The target is the Phage-Barnase-EndoU-ColicinE5/D-RelE like nuclease 2 domain-containing protein.

Target sequence: MDIVRSKNGVPIRLTEERWIHITEEHPEMAGYYFEVLEVVEGAEAIYEGKTGERIAVRQIEKDKYIVAIYRELSKEDGFVITAFLTRWRKKLERRRKIWQWEK

Starting nanobody, numbered sequentially along the chain: EVQLVESGGGLVQAGGSLRLFCAASGFTFDRYRMAWLRQAPGKRREWVATIFLSGITRYADSVKDRFTISRDNAKNTVSLQMNSLKPEDTAIYFCARGLFAGDFGDLSRYPYWGQGTQVTVSS

Here is the predicted structure of the unmutated complex.
């Protein structure tokens, strides 16, 4: 299990059990374990999900983005819900943006 | 422009220690993986160690448990503490900035590196 800090300074857990589920549901994520952790900590942008989860995104190559969805349970705890690759960054841009890199 | 400047190299006897430093500028330092690479005389450049954004570290098998990579995001520096040095560690050591994704041990994922600092380990 590895822990990284969100932009709010909250420790976000990625457990082995959660990683297994992620790779079973999104087999393309095999090999991207560290990138999931780094997206939570170093996202280009973070959007709000429908139930308050946070959707962190970072480009990994042209027209390919890694998305990590995580939840902050408290100031002291949070966890990665799921992660996947997408080509359609624009669907995420309809959501409320919580944070982004300054250019 | 991206600039990486290494320092701290020198001559040391086998079993000794050295600490290398890398000063980084020209980019937002805390957004990138950083690494040390090395090139021994007559050999190809090889990956030594990577430090991720999170502070997680990974090492080549040949240096594991002897070398420690670290970063200071406030000072934009990367360090490499080298202990129990062997003559086989003799090389020019390069600080490198990595691409976000991909195999952290693949040299093609580190397109920016400095001029290097010489480490010579005598027997």
């Amino acid at each position: 299990m590895d822990i990284v800090r969100s932009k709010n300074g909250v420790p976000i857990r990625l457990t082995e059990e959660r990683w297994i589920h992620i790779t079973e549901e999104h087999p393309e994520m095999a090999g991207y374990y560290f990138e999931v952790l780094e997206v939570v900590e170093g996202a280009e942008a973070i959007y709000e999900g429908k139930t308050g989860e946070r959707i962190a995104v970072r480009q990994i190559e042209k027209d390919k983005y890694i998305v990590a969805i995580y939840r902050e349970l408290s100031k002291e705890d949070g966890f990665v819900i799921t992660a996947f690759l997408t080509r359609w960054r624009k669907k995420l841009e309809r959501r409320r943006k919580i944070w982004q890199w300054e250019k | 422009e991206v600039q990486l400047v290494e320092s701290g190299g020198g001559l040391v006897q086998a079993g000794g220690s050295l600490r290398l430093f890398c000063a980084a500028s020209g980019f937002t330092f805390d957004r990138y993986r950083m690494a040390w690479l090395r090139q021994a005389p007559g050999k190809r450049r090889e990956w030594v160690a990577t430090i991720f954004l999170s502070g997680i570290t990974r090492y080549a098998d040949s240096v594991k448990d002897r070398f420690t990579i670290s970063r200071d995001n406030a000072k934009n520096t990367v360090s490499l503490q080298m202990n129990s040095l062997k003559p086989e560690d003799t090389a020019i050591y390069f600080c490198a900035r990595g691409l976000f994704a991909g195999d952290f041990g693949d040299l093609s994922r580190y397109p920016y590196w400095g001029q290097g600092t010489q480490v010579t380990v005598s027997s």

Every structure and binding outcome described here is a computational prediction, not a measurement.

Problem: What's the binding verdict on changing the binder's isoleucine 56 to methionine, in CDR2?

Solution: Indifferent, with no real change predicted. Ile56 only grazes the target's Asp2, Phe34 and Leu37, while the longer methionine settles against Phe34 and Leu37. Elsewhere, binder Arg33 and Leu53 lose their packing against target Glu38, and binder Gly102 loses its backbone hydrogen bond to target Glu35. Gains and losses may cancel. The starting design remains the parent, the best design so far.

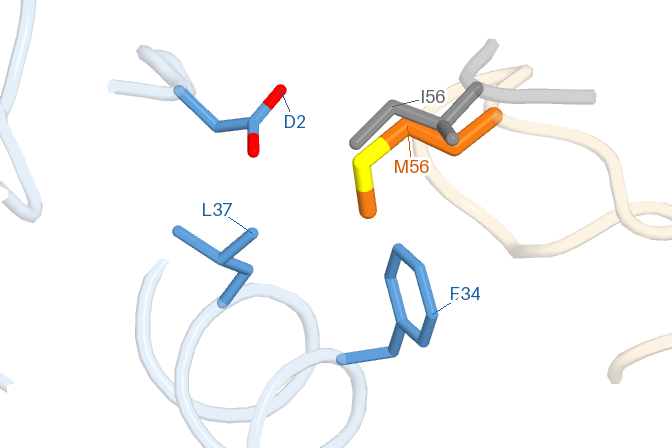
Isoleucine 56 (gray) to methionine (orange), with target Asp2, Phe34 and Leu37 in blue. Here and below, any dashes link polar atoms that lie close in one sampled model; the text goes by what most predictions agree on, which may be fewer bonds.

Problem: Is the isoleucine 56 to leucine variant predicted to bind the target more strongly?

Solution: No, it appears comparable, and the parent stays. Leucine rests against target Asp2 and Phe34, and binder Phe100 gains contact with target Ile66, but binder Arg33 loses its packing against target Glu38. Moving the side chain's branch seems merely to reshuffle contacts.

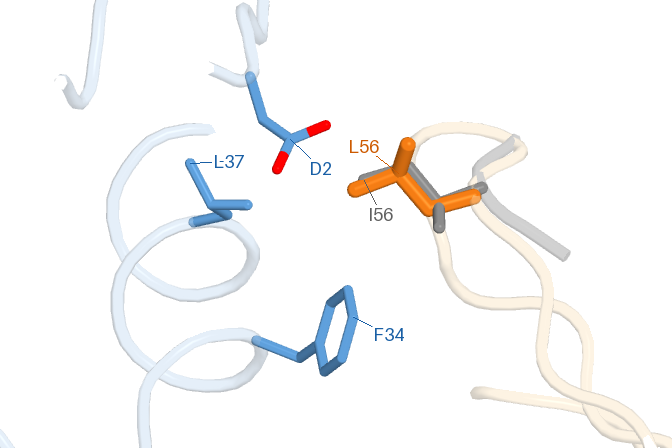
Isoleucine 56 to leucine, with target Asp2, Phe34 and Leu37.

Problem: If phenylalanine 100 to tyrosine were adopted in CDR3, would it be worth keeping?

Solution: No, predicted binding declines. Phe100 nestles among the target's Glu35, Glu38, Val39, Arg58 and Ile60, whereas the variant cannot be placed reliably. Tyrosine adds only a hydroxyl, which may lack room or a hydrogen-bonding partner here.

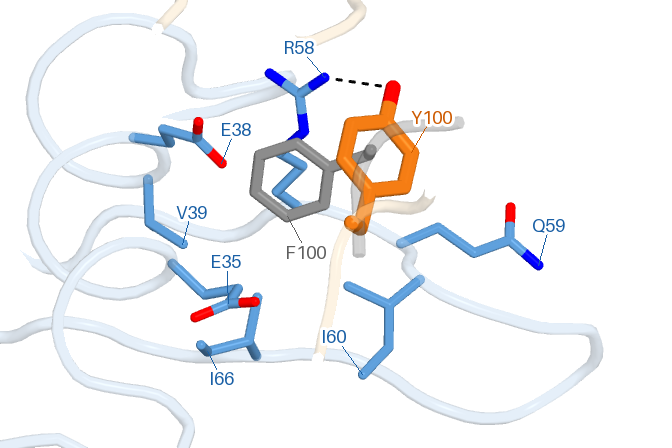
Phenylalanine 100 to tyrosine, with target residues including Glu35, Glu38, Val39, Arg58 and Ile60.

Problem: How does arginine 31 to alanine, in CDR1, fare compared with the parent?

Solution: It fares worse in the prediction. Arg31 lies against target Trp101 and hydrogen-bonds through its backbone to target Arg58. With alanine, the binding geometry becomes uncertain. A methyl group probably cannot replace a long, positively charged side chain beside an aromatic ring.

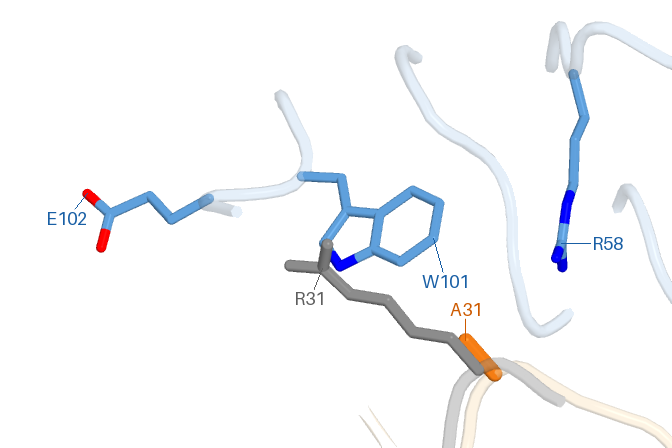
Arginine 31 to alanine, with target Arg58, Trp101 and Glu102.

Problem: What's the verdict on phenylalanine 52 to leucine, in CDR2?

Solution: Favorable: stronger binding is predicted, and this variant becomes the parent. Both side chains contact target Phe34 and Glu38, so the contacts alone don't explain the gain. The smaller leucine may fit more comfortably against this helix.

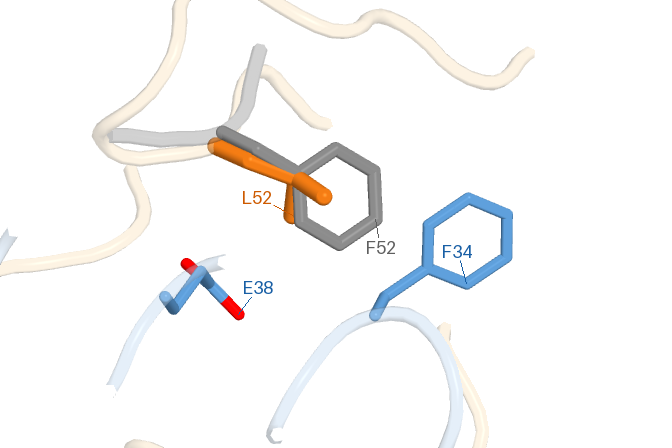
Phenylalanine 52 to leucine, with target Phe34 and Glu38.

Problem: With Leu52 in place, is isoleucine 56 to methionine predicted to strengthen binding?

Solution: No, it appears comparable. In this parent, Ile56 already leans on target Phe34. Methionine keeps that contact and reaches target Leu37 too, but the added hydrophobic contact brings no clear benefit, and isoleucine stays.

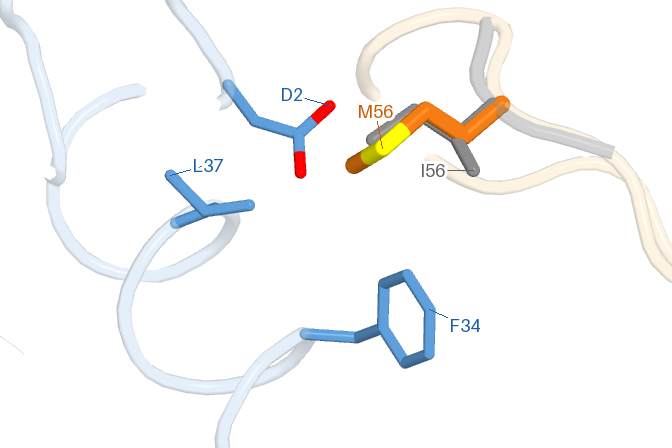
Isoleucine 56 to methionine, with target Asp2, Phe34 and Leu37.

Problem: Would arginine 109 to threonine, in CDR3, be worth keeping?

Solution: Not especially; predicted binding barely changes. Arg109 only brushes target Ile60, and threonine makes no lasting contact with the target. The position seems peripheral enough to lose both length and charge at little cost.

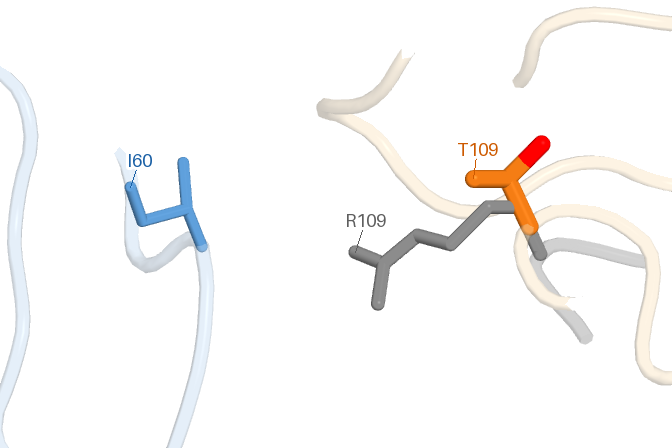
Arginine 109 to threonine, with target Ile60.

Problem: How does the leucine 52 to tyrosine variant compare with the parent?

Solution: It is predicted to fare far worse. Leu52 fits against target Phe34 and Glu38, but tyrosine leaves the complex without a dependable arrangement. Its rigid ring and hydroxyl plausibly crowd the helix, consistent with leucine's advantage over phenylalanine.

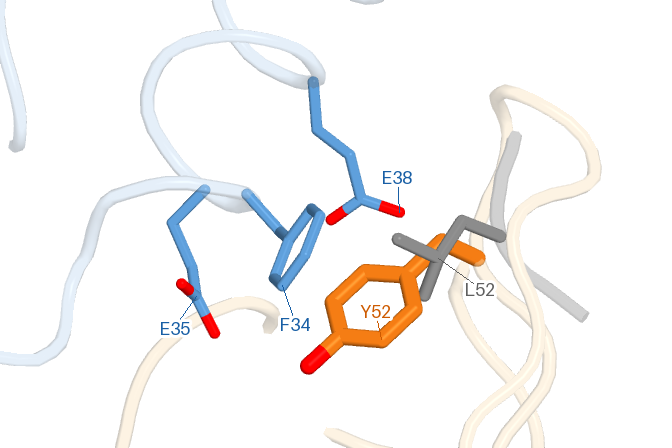
Leucine 52 to tyrosine, with target Phe34, Glu35 and Glu38.

Problem: What's the binding verdict on phenylalanine 104 to proline, in CDR3?

Solution: Unfavorable: weaker binding is expected. Phe104 meets target Phe34, pairing two aromatic residues, while proline holds no consistent target contact. Losing that packing is the simplest explanation, though proline may also constrain the loop.

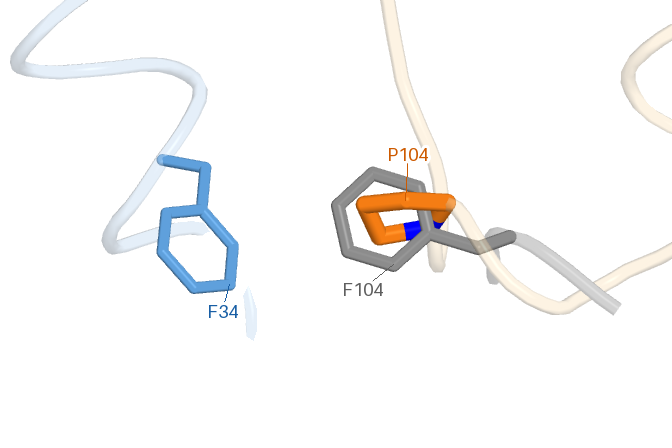
Phenylalanine 104 to proline, with target Phe34.

Problem: Is the serine 54 to aspartate variant, in CDR2, predicted to bind more strongly?

Solution: No, it appears to bind far more weakly. Ser54 makes a backbone hydrogen bond to target Glu41, and the variant has no trustworthy placement. Aspartate would bring a negative charge near the target's Glu38 and Glu41, so repulsion is a likely cause.

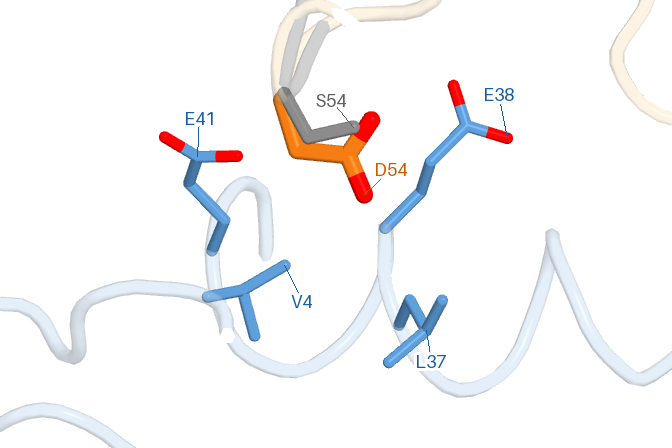
Serine 54 to aspartate, laid onto the parent's pose, with target Val4, Leu37, Glu38 and Glu41.

Problem: If leucine 52 to tryptophan were adopted, would it be worth keeping?

Solution: No, predicted binding declines sharply. Where leucine sits against target Phe34 and Glu38, tryptophan yields no convincing model of the complex. As with tyrosine, a large aromatic side chain probably needs more space than this site offers.

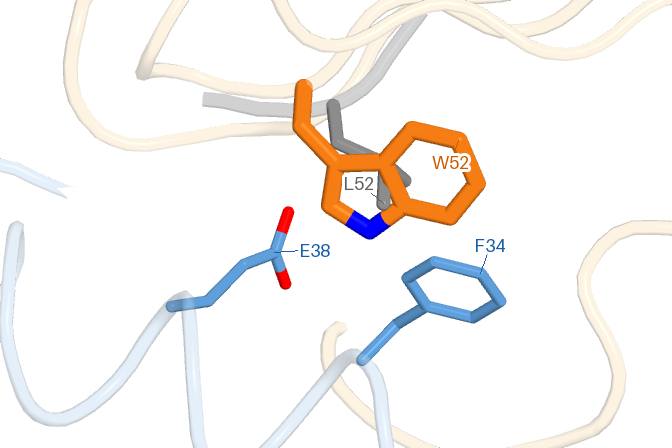
Leucine 52 to tryptophan, with target Phe34 and Glu38.

Problem: How does leucine 52 to isoleucine fare against the target?

Solution: About equally with the parent, according to the prediction. Isoleucine keeps the contact with target Glu38 but loses the one with Phe34. Compact aliphatic character may matter more here than the exact contacts. Leu52 stays.

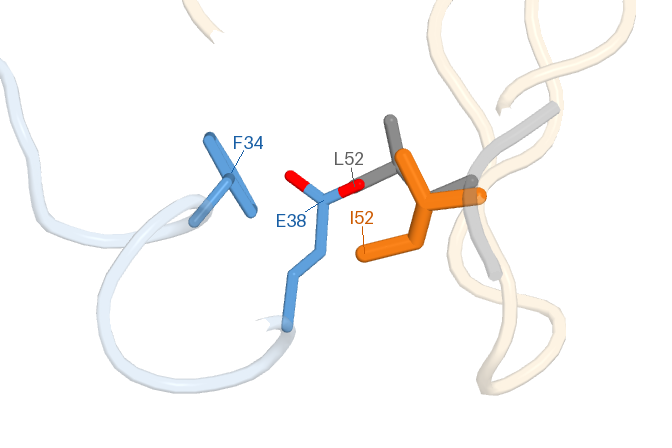
Leucine 52 to isoleucine, with target Phe34 and Glu38.

Problem: What's the verdict on phenylalanine 104 to valine?

Solution: Unfavorable, with weaker predicted binding. Valine is hydrophobic but short, and it gives up the contact with target Phe34 without finding another. Since valine and proline both lose ground, the missing ring is a likelier explanation than proline's unusual backbone.

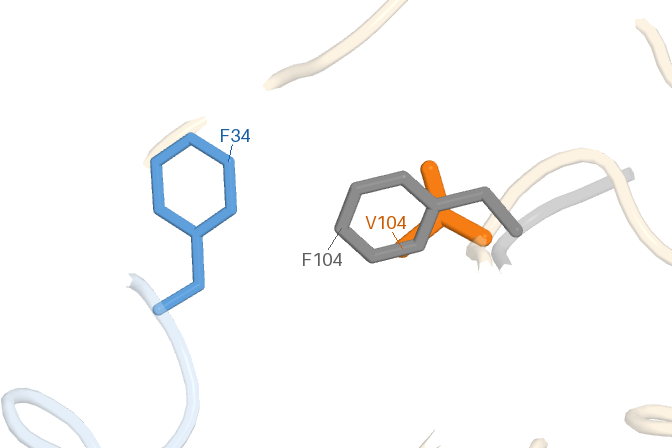
Phenylalanine 104 to valine, with target Phe34.

Problem: Is the arginine 33 to lysine variant, in CDR1, predicted to bind more strongly?

Solution: No, it appears to bind more weakly. Arg33 forms salt bridges with target Glu35 and Glu38 and also lies against Glu38, which lysine only skims. Positive charge alone seems insufficient: arginine's broad guanidinium group can span neighboring carboxylates more readily than lysine's single amine.

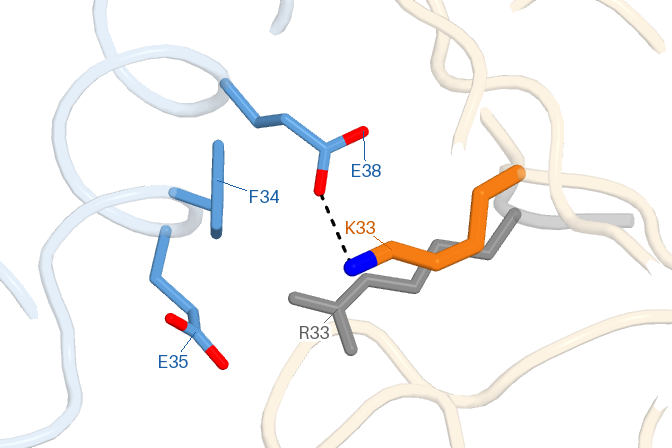
Arginine 33 to lysine, with target Phe34, Glu35 and Glu38.

Problem: Would serine 54 to glutamine be worth keeping?

Solution: Yes, predicted binding improves greatly, and this variant, which also carries Leu52, becomes the parent. Gln54 retains serine's backbone hydrogen bond to target Glu41, adds a hydrogen bond to the backbone of target Arg5, and presses against both residues. Contacts also appear between binder Leu53 and target Glu41, binder Ile56 and target Asp2, and binder Phe100 and target Gln59. Glutamine's neutral amide seems to reach the target's strand without the charge penalty suspected for aspartate.

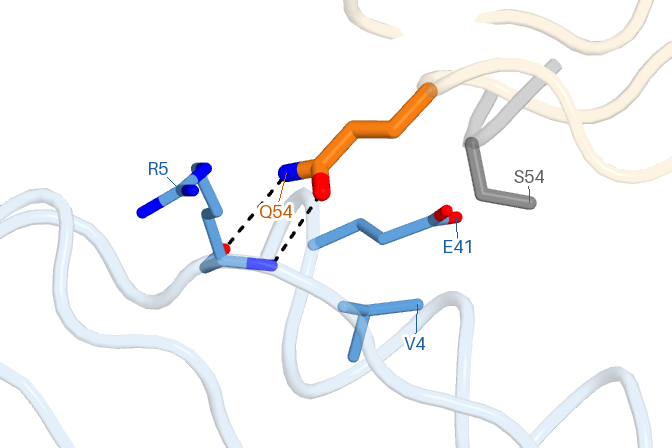
Serine 54 to glutamine, with target Val4, Arg5 and Glu41.

Problem: How does arginine 31 to phenylalanine fare compared with this parent?

Solution: It is predicted to fare worse. Phenylalanine preserves the backbone hydrogen bond to target Arg58 and the contact with Trp101, and adds the target's Gly42, Ala43 and Glu44. These contacts don't explain the decline. Arginine's charge may suit the nearby aromatic and acidic residues better than a neutral ring does.

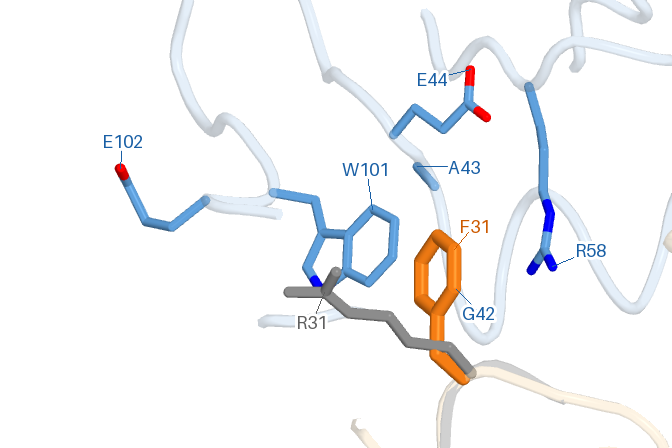
Arginine 31 to phenylalanine, with target Gly42, Ala43, Glu44, Arg58, Trp101 and Glu102.

Problem: What's the binding verdict on arginine 31 to glycine?

Solution: Very unfavorable: far weaker binding is predicted. The backbone hydrogen bond to target Arg58 survives, but position 31 loses touch with target Trp101. Binder Tyr32 now meets that tryptophan, apparently without compensating. Glycine may also loosen CDR1, adding to the cost of removing arginine's side chain.

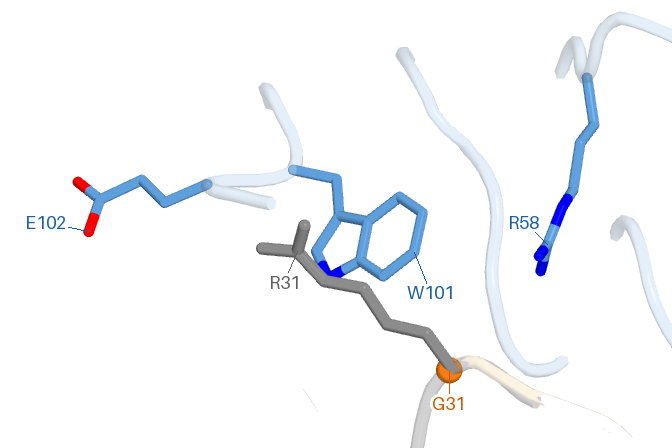
Arginine 31 to glycine, with target Arg58, Trp101 and Glu102.

The best design overall carries two substitutions, phenylalanine 52 to leucine and serine 54 to glutamine. It is predicted to bind far better than the starting nanobody, and its interface is modelled with confidence.

Final sequence: EVQLVESGGGLVQAGGSLRLFCAASGFTFDRYRMAWLRQAPGKRREWVATILLQGITRYADSVKDRFTISRDNAKNTVSLQMNSLKPEDTAIYFCARGLFAGDFGDLSRYPYWGQGTQVTVSS

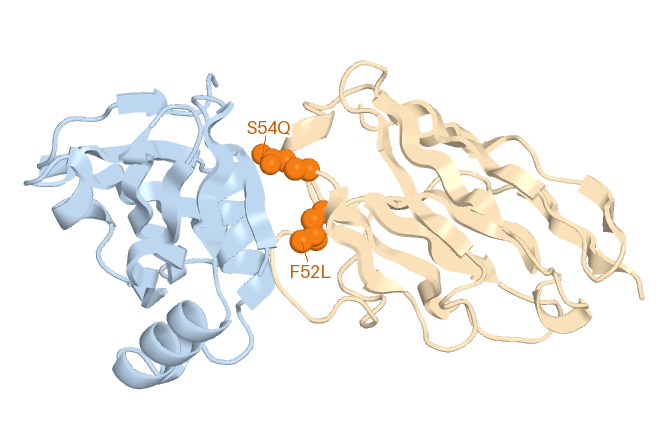
The final complex, with the target in pale blue, the binder in pale orange, and the substituted Leu52 and Gln54 side chains as orange spheres.

The predictions favor a binder that grips the target helix bearing Phe34, Glu35, Glu38 and Glu41. In CDR1, they favor arginine at 33 to bridge Glu35 and Glu38, and arginine at 31 beside target Trp101. In CDR2, position 52 is best compact and aliphatic, either leucine or isoleucine, while glutamine at 54 supplies a neutral, polar reach to the backbone of target Arg5. In CDR3, they favor phenylalanine at 100, between the helix and the target strand carrying Ile60, and at 104, against target Phe34. Binder Leu53, Arg58, Ala101 and Gly102 also make contacts, but no variant tests them. Positions 56 and 109 tolerate the substitutions tried.

The same predictions argue against bulky aromatics at 52, negative charge at 54, an added hydroxyl at 100, small side chains at 104, lysine at 33, and alanine, glycine or phenylalanine at 31. Extra contacts alone do not ensure better predicted binding; size and charge also need to suit the site.